# Designing a minibinder for a Pseudomonas DUF3077 protein

The target is a DUF3077 domain-containing protein from Pseudomonas.

Target sequence: MSRARPTLTTAQPFSVIGGKPLFSVNADVPAVDALEHASCLMECAARLSLTVATETAEGGEAFAVHYLAEMVKALIDSCASGAFYSEVKQ

Starting binder: MSKILIKLILITIRILIFYYGFFKAISSDDEEVKEENKEYLKKFSEALEKANKEVKEIIKILAEND

Predicted starting complex, target first:
Amino acid sequence: MSRARPTLTTAQPFSVIGGKPLFSVNADVPAVDALEHASCLMECAARLSLTVATETAEGGEAFAVHYLAEMVKALIDSCASGAFYSEVKQ
Amino acid sequence: MSKILIKLILITIRILIFYYGFFKAISSDDEEVKEENKEYLKKFSEALEKANKEVKEIIKILAEND
């Protein structure tokens, strides 16, 4: 009798500067946890994007939205890769 | 086919489309481009909110299957 295995992240480098990634999503994190963090980041990014669009924002907020979007994409890609890997291994 | 995998791919594609335009917009010094970018930022915010609802649905599915 086997338990259902959770979907896990795969390593996902991102935020490449000068040919080198500054950050990476760690492998082997439960996808539920990674996606919960991605959801929180999306909420922050949505609010900041609207603030930049409707207020006199300096510029740091725009770059913050950019970095949040990169983090969200990397987390989701890592989970999608993990889901694909889980299906192939079966 | 896994519904979860397909949904994650669609969310990533949606984010990429708006993210690419957003990144290009914040890198410009052109005043006309900056003004157009405000409308894009509002649409980006809306796209993020919609994508987040889809992510929350996926979280529920994954949590129920553990």
């Amino acid at each position: 009798m086997s338990r259902a295995r959770p979907t896990l992240t795969t390593a996902q480098p991102f935020s490449v500067i000068g040919g080198k990634p500054l950050f990476s999503v760690n492998a082997d994190v439960p996808a539920v946890d990674a996606l919960e963090h991605a959801s929180c980041l999306m909420e922050c990014a949505a609010r900041l994007s609207l603030t930049v669009a409707t207020e006199t924002a300096e510029g740091g907020e725009a770059f913050a939205v950019h970095y949040l979007a990169e983090m969200v994409k990397a987390l989701i890609d890592s989970c999608a890769s993990g889901a694909f890997y889980s299906e192939v291994k079966q | 086919m896994s519904k979860i995998l397909i949904k994650l791919i669609l969310i990533t594609i949606r984010i990429l489309i708006f993210y690419y335009g957003f990144f290009k917009a914040i890198s410009s010094d052109d005043e006309e481009v900056k003004e157009e970018n405000k409308e894009y930022l509002k649409k980006f915010s809306e796209a993020l909110e919609k994508a987040n609802k889809e992510v929350k649905e996926i979280i529920k599915i994954l949590a129920e299957n553990d």

Every structure and outcome here is computed, and none is measured.

## The binder's ends and polar contacts

Q: The binder's S2 hydrogen-bonds to target E87, and its last residue, D66, rests on target P6. Does S2→R/D66→L give better predicted affinity than the starting design?

A: No, predicted affinity is about equal, so the starting design remains the current lead. R2 only grazes target E87 despite their opposite charges, while L66 keeps the contact with target P6.

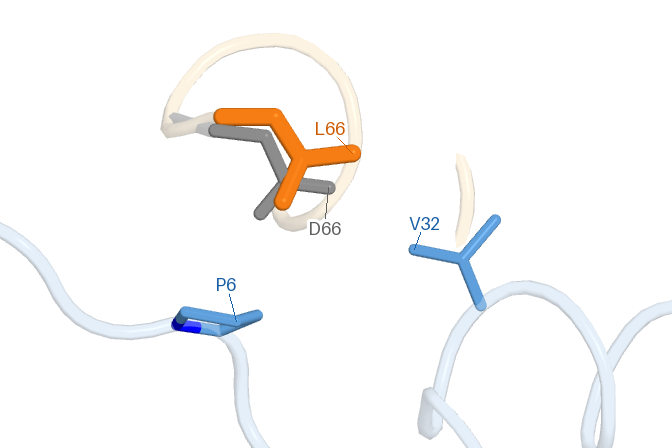
D66→L beside target P6 and V32, with the old side chain gray, the new one orange and target residues blue. Only one of the repeated predictions is pictured each time, with dashes for its possible hydrogen bonds; the text counts only contacts that most of the models share.

Q: Binder T12 hydrogen-bonds to target D77 and touches K73; binder N52 hydrogen-bonds to target S39 and E43. After T12→K/N52→Q, does predicted binding go down?

A: No, it stays level, and neither substitution is kept. K12 forms a salt bridge with target D77, and Q52 still bonds to target S39. However, binder K56 loses its salt bridge to target E43, so the changes may cancel.

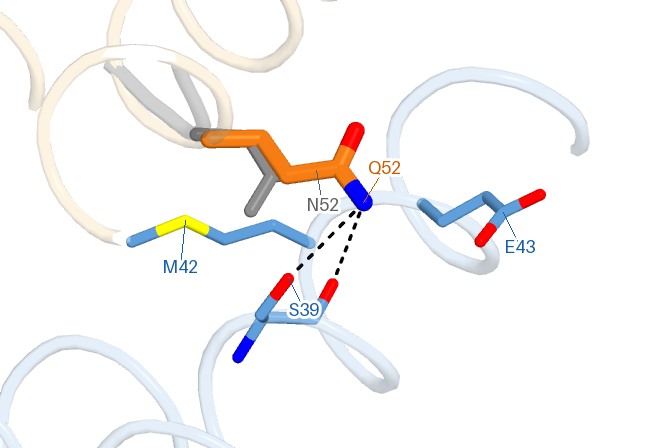
N52→Q beside target S39, M42 and E43.

## The middle of the interface

Q: Binder L16 touches target K73, binder Y19 hydrogen-bonds to target H66 and E70, and binder S45 bonds to the backbone of target A46. Does L16→G/Y19→M/S45→Y undermine the current lead's modelled binding?

A: No, it is predicted to improve on it, and this variant becomes the current lead. M19 lies along target A69, E70 and K73, Y45 covers target A46 and L50, and G16 hardly reaches the target. Nonpolar packing may outweigh the lost hydrogen bonds, though no single substitution can take credit.

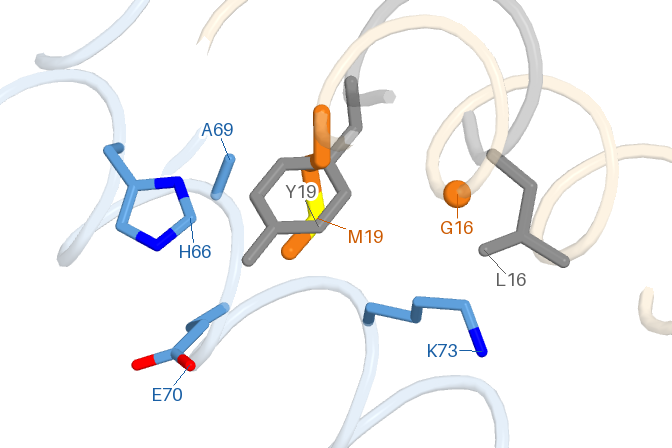
Y19→M/L16→G beside target H66, A69, E70 and K73.

Q: Binder G16 skims target K73, and binder Y45 covers target A46 and L50. Is G16→L/Y45→K expected to let the binder engage more strongly?

A: No, it is predicted to engage about as strongly, so the current lead stands. L16 regains its packing against target K73, and K45 still reaches target A46 and L50. Lysine's long hydrocarbon stem may stand in for the ring.

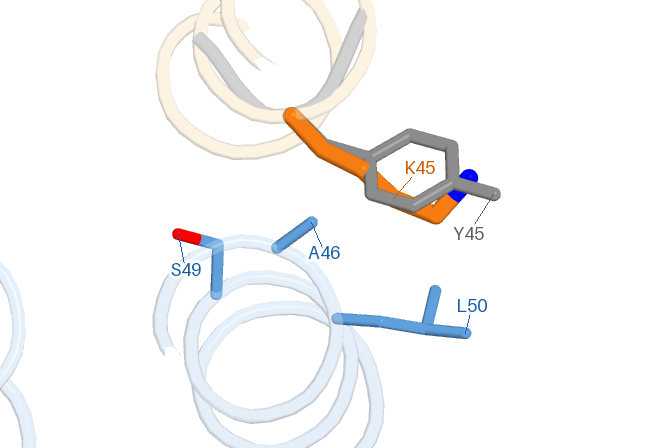
Y45→K beside target A46, S49 and L50.

Q: F22, on the binder's first helix, sits against target A62, V65 and H66; F44, on its second, meets target V65 and A69. Assume F22→R/F44→H is introduced. Is binding predicted to drop?

A: Yes, it is predicted to drop, and the variant is set aside. R22 makes no lasting target contact, and H44 only brushes the surface. The patch around target V65 probably suits nonpolar rings better than charged or polar groups.

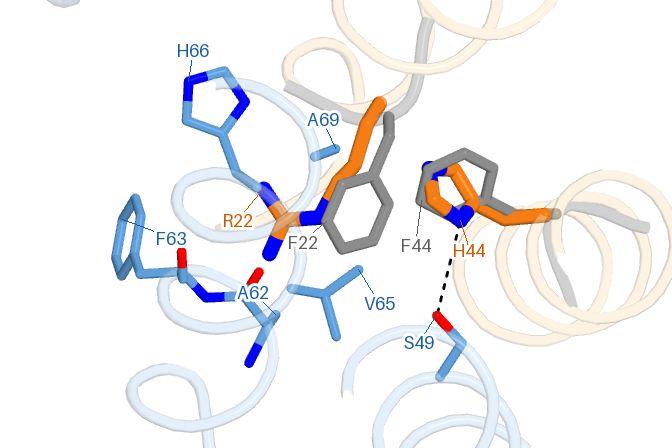
F22→R/F44→H beside target S49, A62, F63, V65, H66 and A69.

## The N-terminal patch and neighboring helix surfaces

Q: Binder M1 touches target E87, binder L5 meets target A80 and F84, and binder I59 meets target L35 and E36. Would weaker binding be expected from M1→H/L5→I/I59→L?

A: No, comparable binding is expected, and the current lead stays. H1 scarcely reaches target E87, I5 shifts to target A83 and F84, and L59 adds target V32. Leucine and isoleucine, equal in size, appear to serve similarly here.

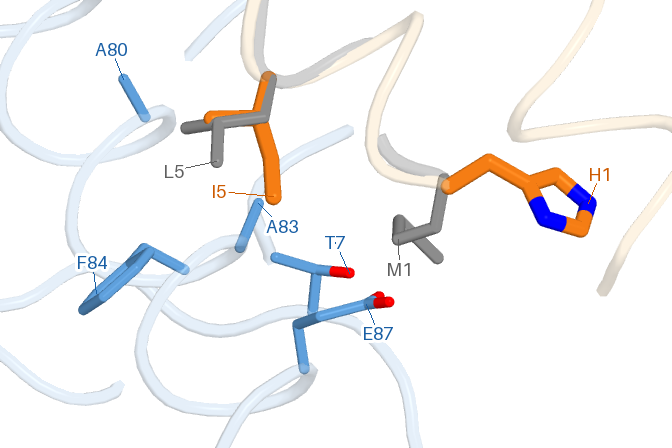
L5→I/M1→H beside target T7, A80, A83, F84 and E87.

Q: On the binder's first helix, L5 rests on target A80 and F84, while I15 lightly touches target A69, V72, K73 and I76. Does L5→I/I15→L give better predicted affinity?

A: No, computed affinity is about equal, and nothing carries forward. I5 again meets target A83 and F84, while L15 grazes target V72 and I76. Both substitutions preserve hydrophobic character, which may explain the tolerance.

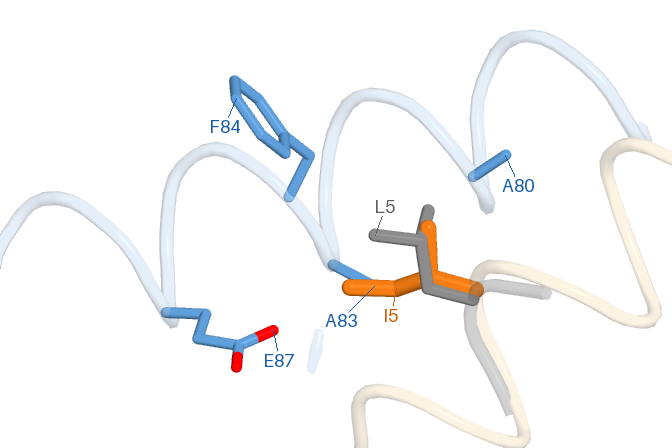
L5→I beside target A80, A83, F84 and E87.

Q: On the binder's second helix, L41 lies against target V52 and A53, and E49 skims target A46. After L41→M/E49→K, does predicted binding go down?

A: No, it stays level, leaving the current lead in place. M41 additionally reaches target S49, A62 and V65, while K49 has no stable partner on the target. Binder N52 loses its hydrogen bond to target E43. Wider contact alone seems insufficient.

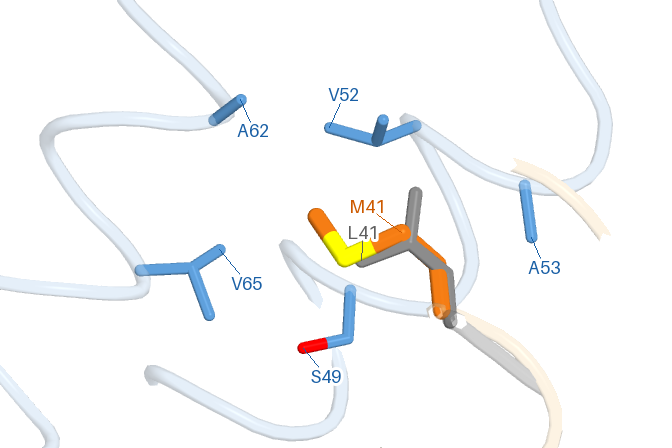
L41→M beside target S49, V52, A53, A62 and V65.

Q: Binder L5 meets target A80 and F84, binder K38 meets target A53, and binder L41 meets target V52 and A53. Does L5→I/K38→W/L41→I undermine the current lead's modelled binding?

A: No, the variant is predicted to keep pace, but is not adopted. I5 contacts target A83, F84 and E87, and I41 adds target S49. W38 still reaches only target A53, so its extra bulk seems to go unused.

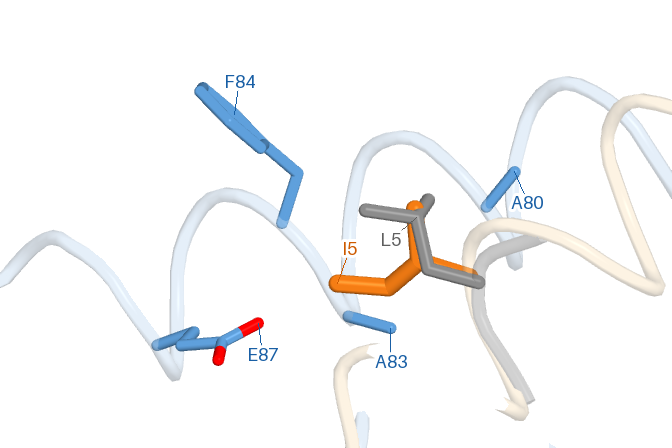
L5→I with target A80, A83, F84 and E87.

Q: Binder M19 lies along target A69, E70 and K73, and binder D66 touches target P6. Is M19→K/D66→Q predicted to let the binder engage more strongly?

A: No, modelled binding is about as strong, and the current lead holds. K19 leans on target A69 and E70 without a salt bridge, suggesting that its carbon chain is the useful part. Q66 stays against target P6.

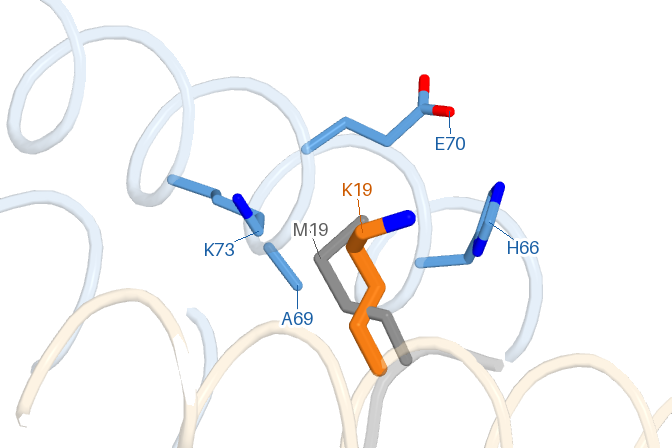
M19→K beside target H66, A69, E70 and K73.

Q: Binder L5 rests on target A80 and F84, while N37, on the binder's second helix, has no consistent target contact. Assume L5→I/N37→L is introduced. Is binding predicted to drop?

A: No, it is predicted to rise, and both substitutions enter the current lead. I5 meets target A83 and F84, as in earlier variants that gain nothing, and L37 stays off the interface. The contacts do not explain the gain. Leucine might stabilize the helix better than asparagine, but N37→L is not tested alone.

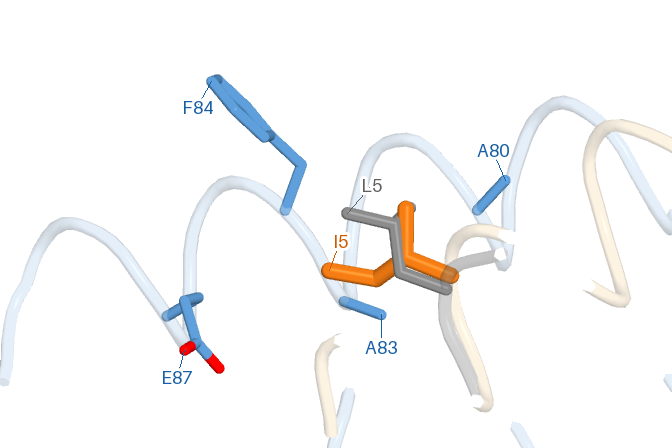
L5→I near target A80, A83, F84 and E87.

## The second helix and its surroundings

Q: Binder L41 contacts target S49, V52 and A53, and binder L48 covers target A45 and A46. Would weaker binding be expected from L41→N/L48→S?

A: Yes, weaker binding is predicted, so both leucines stay. N41 loses target V52, and S48 only grazes target M42 and A46. Binder F44 and V55 also lose some packing. Polar side chains probably cover this largely nonpolar surface poorly.

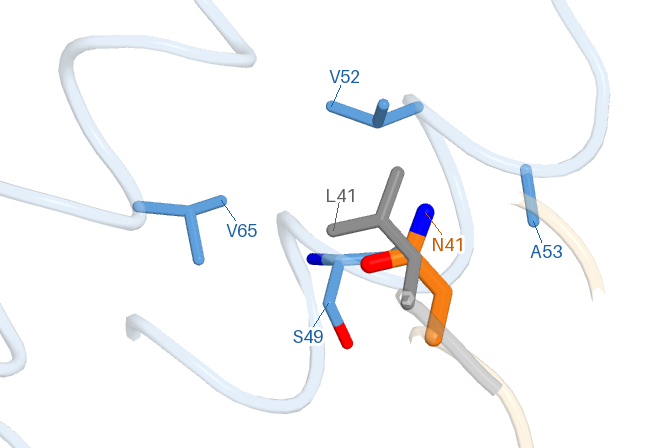
L41→N beside target S49, V52, A53 and V65.

Q: Binder F23 leans on target H66, and binder N52 hydrogen-bonds to target S39 and E43. Does F23→H/N52→Q give better predicted affinity?

A: No, about equal affinity is expected, and the current lead is unchanged. H23 keeps the contact with target H66, and Q52 bonds to target S39. Binder K56 again loses its salt bridge to target E43, perhaps because the longer glutamine crowds it.

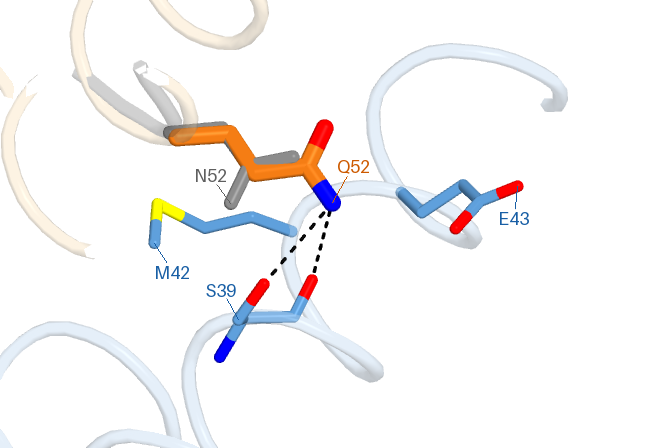
N52→Q with target S39, M42 and E43.

Q: Binder G16 skims target K73, and binder N65, near the C-terminus, skims target A4. After G16→S/N65→Y, does predicted binding go down?

A: No, it stays level, and neither substitution is retained. S16 settles against target K73, but binder T12 loses its hydrogen bond to that residue, possibly an even trade. Y65 finds no lasting target contact.

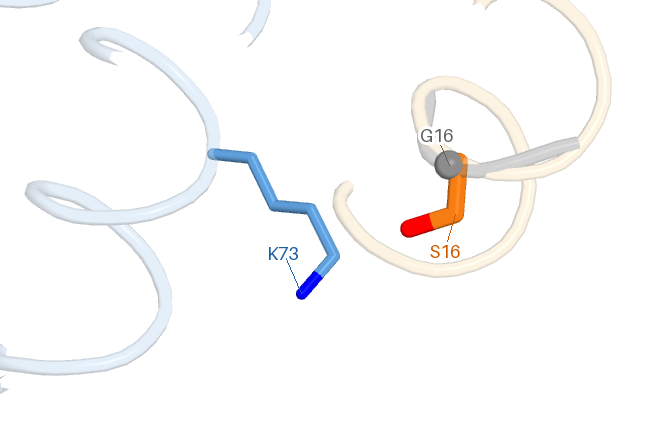
G16→S beside target K73.

Q: Binder F44 sits on target V65 and A69, and binder Y45 on target A46 and L50. Does F44→Q/Y45→F undermine the current lead's modelled binding?

A: Yes, it is predicted to undermine it, and the variant is dropped. F45 keeps the tyrosine's contacts, but Q44 disengages, and binder F22 and F23 lose their packing against target H66. Removing the ring at position 44 is the likelier cause, although it is not isolated.

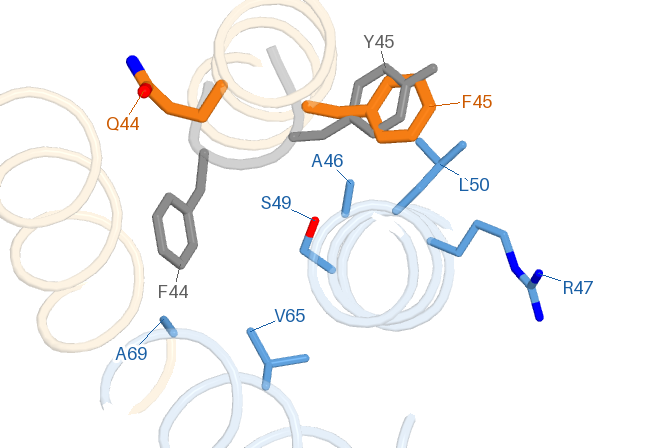
Y45→F/F44→Q beside target A46, R47, S49, L50, V65 and A69.

Q: Binder L41 contacts target S49, V52 and A53, and binder D66 touches target P6. Is L41→F/D66→Q expected to let the binder engage more strongly?

A: Yes, stronger binding is predicted, and this variant becomes the current lead. F41 adds target A62 and V65, while Q66 only brushes target A4. Since D66→Q also appears in a neutral variant, F41 is the likelier contributor, though unproven. Methionine reaches the same residues without a gain, so the rigid ring may fill the space better.

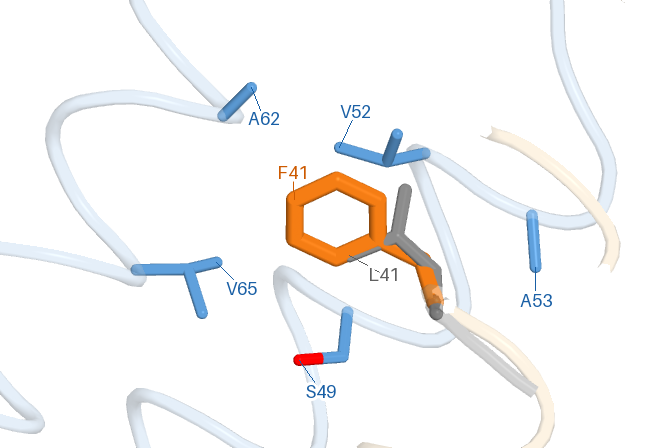
L41→F beside target S49, V52, A53, A62 and V65.

## The whole interface

The best design carries L5→I/L16→G/Y19→M/N37→L/L41→F/S45→Y/D66→Q. It is predicted to bind far better than the starting design, and its interface is modelled with confidence.

Final binder: MSKIIIKLILITIRIGIFMYGFFKAISSDDEEVKEELKEYFKKFYEALEKANKEVKEIIKILAENQ

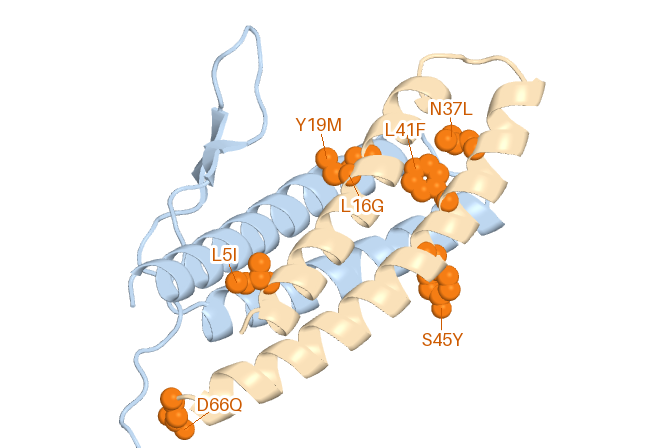
The final complex, with the target pale blue, the binder pale orange and side chains that differ from the start as orange spheres.

The predictions favor a hydrophobic center: binder F22, F41 and F44 around target A62, V65 and A69, with binder L48 over target A45 and A46. Beside it, they favor a long, flexible side chain at binder position 19 and one at position 45 large enough to reach target L50. Leucine at binder position 37 may help indirectly.

Aliphatic binder residues I5, L8, V55 and I59 extend the packing, while binder T12, N52 and K56 supply polar links to target D77, S39 and E43, respectively. The binder's ends and position 16 appear tolerant. The predictions argue against making the center polar, since every variant expected to bind less well puts polar side chains among binder positions 22, 41, 44 and 48.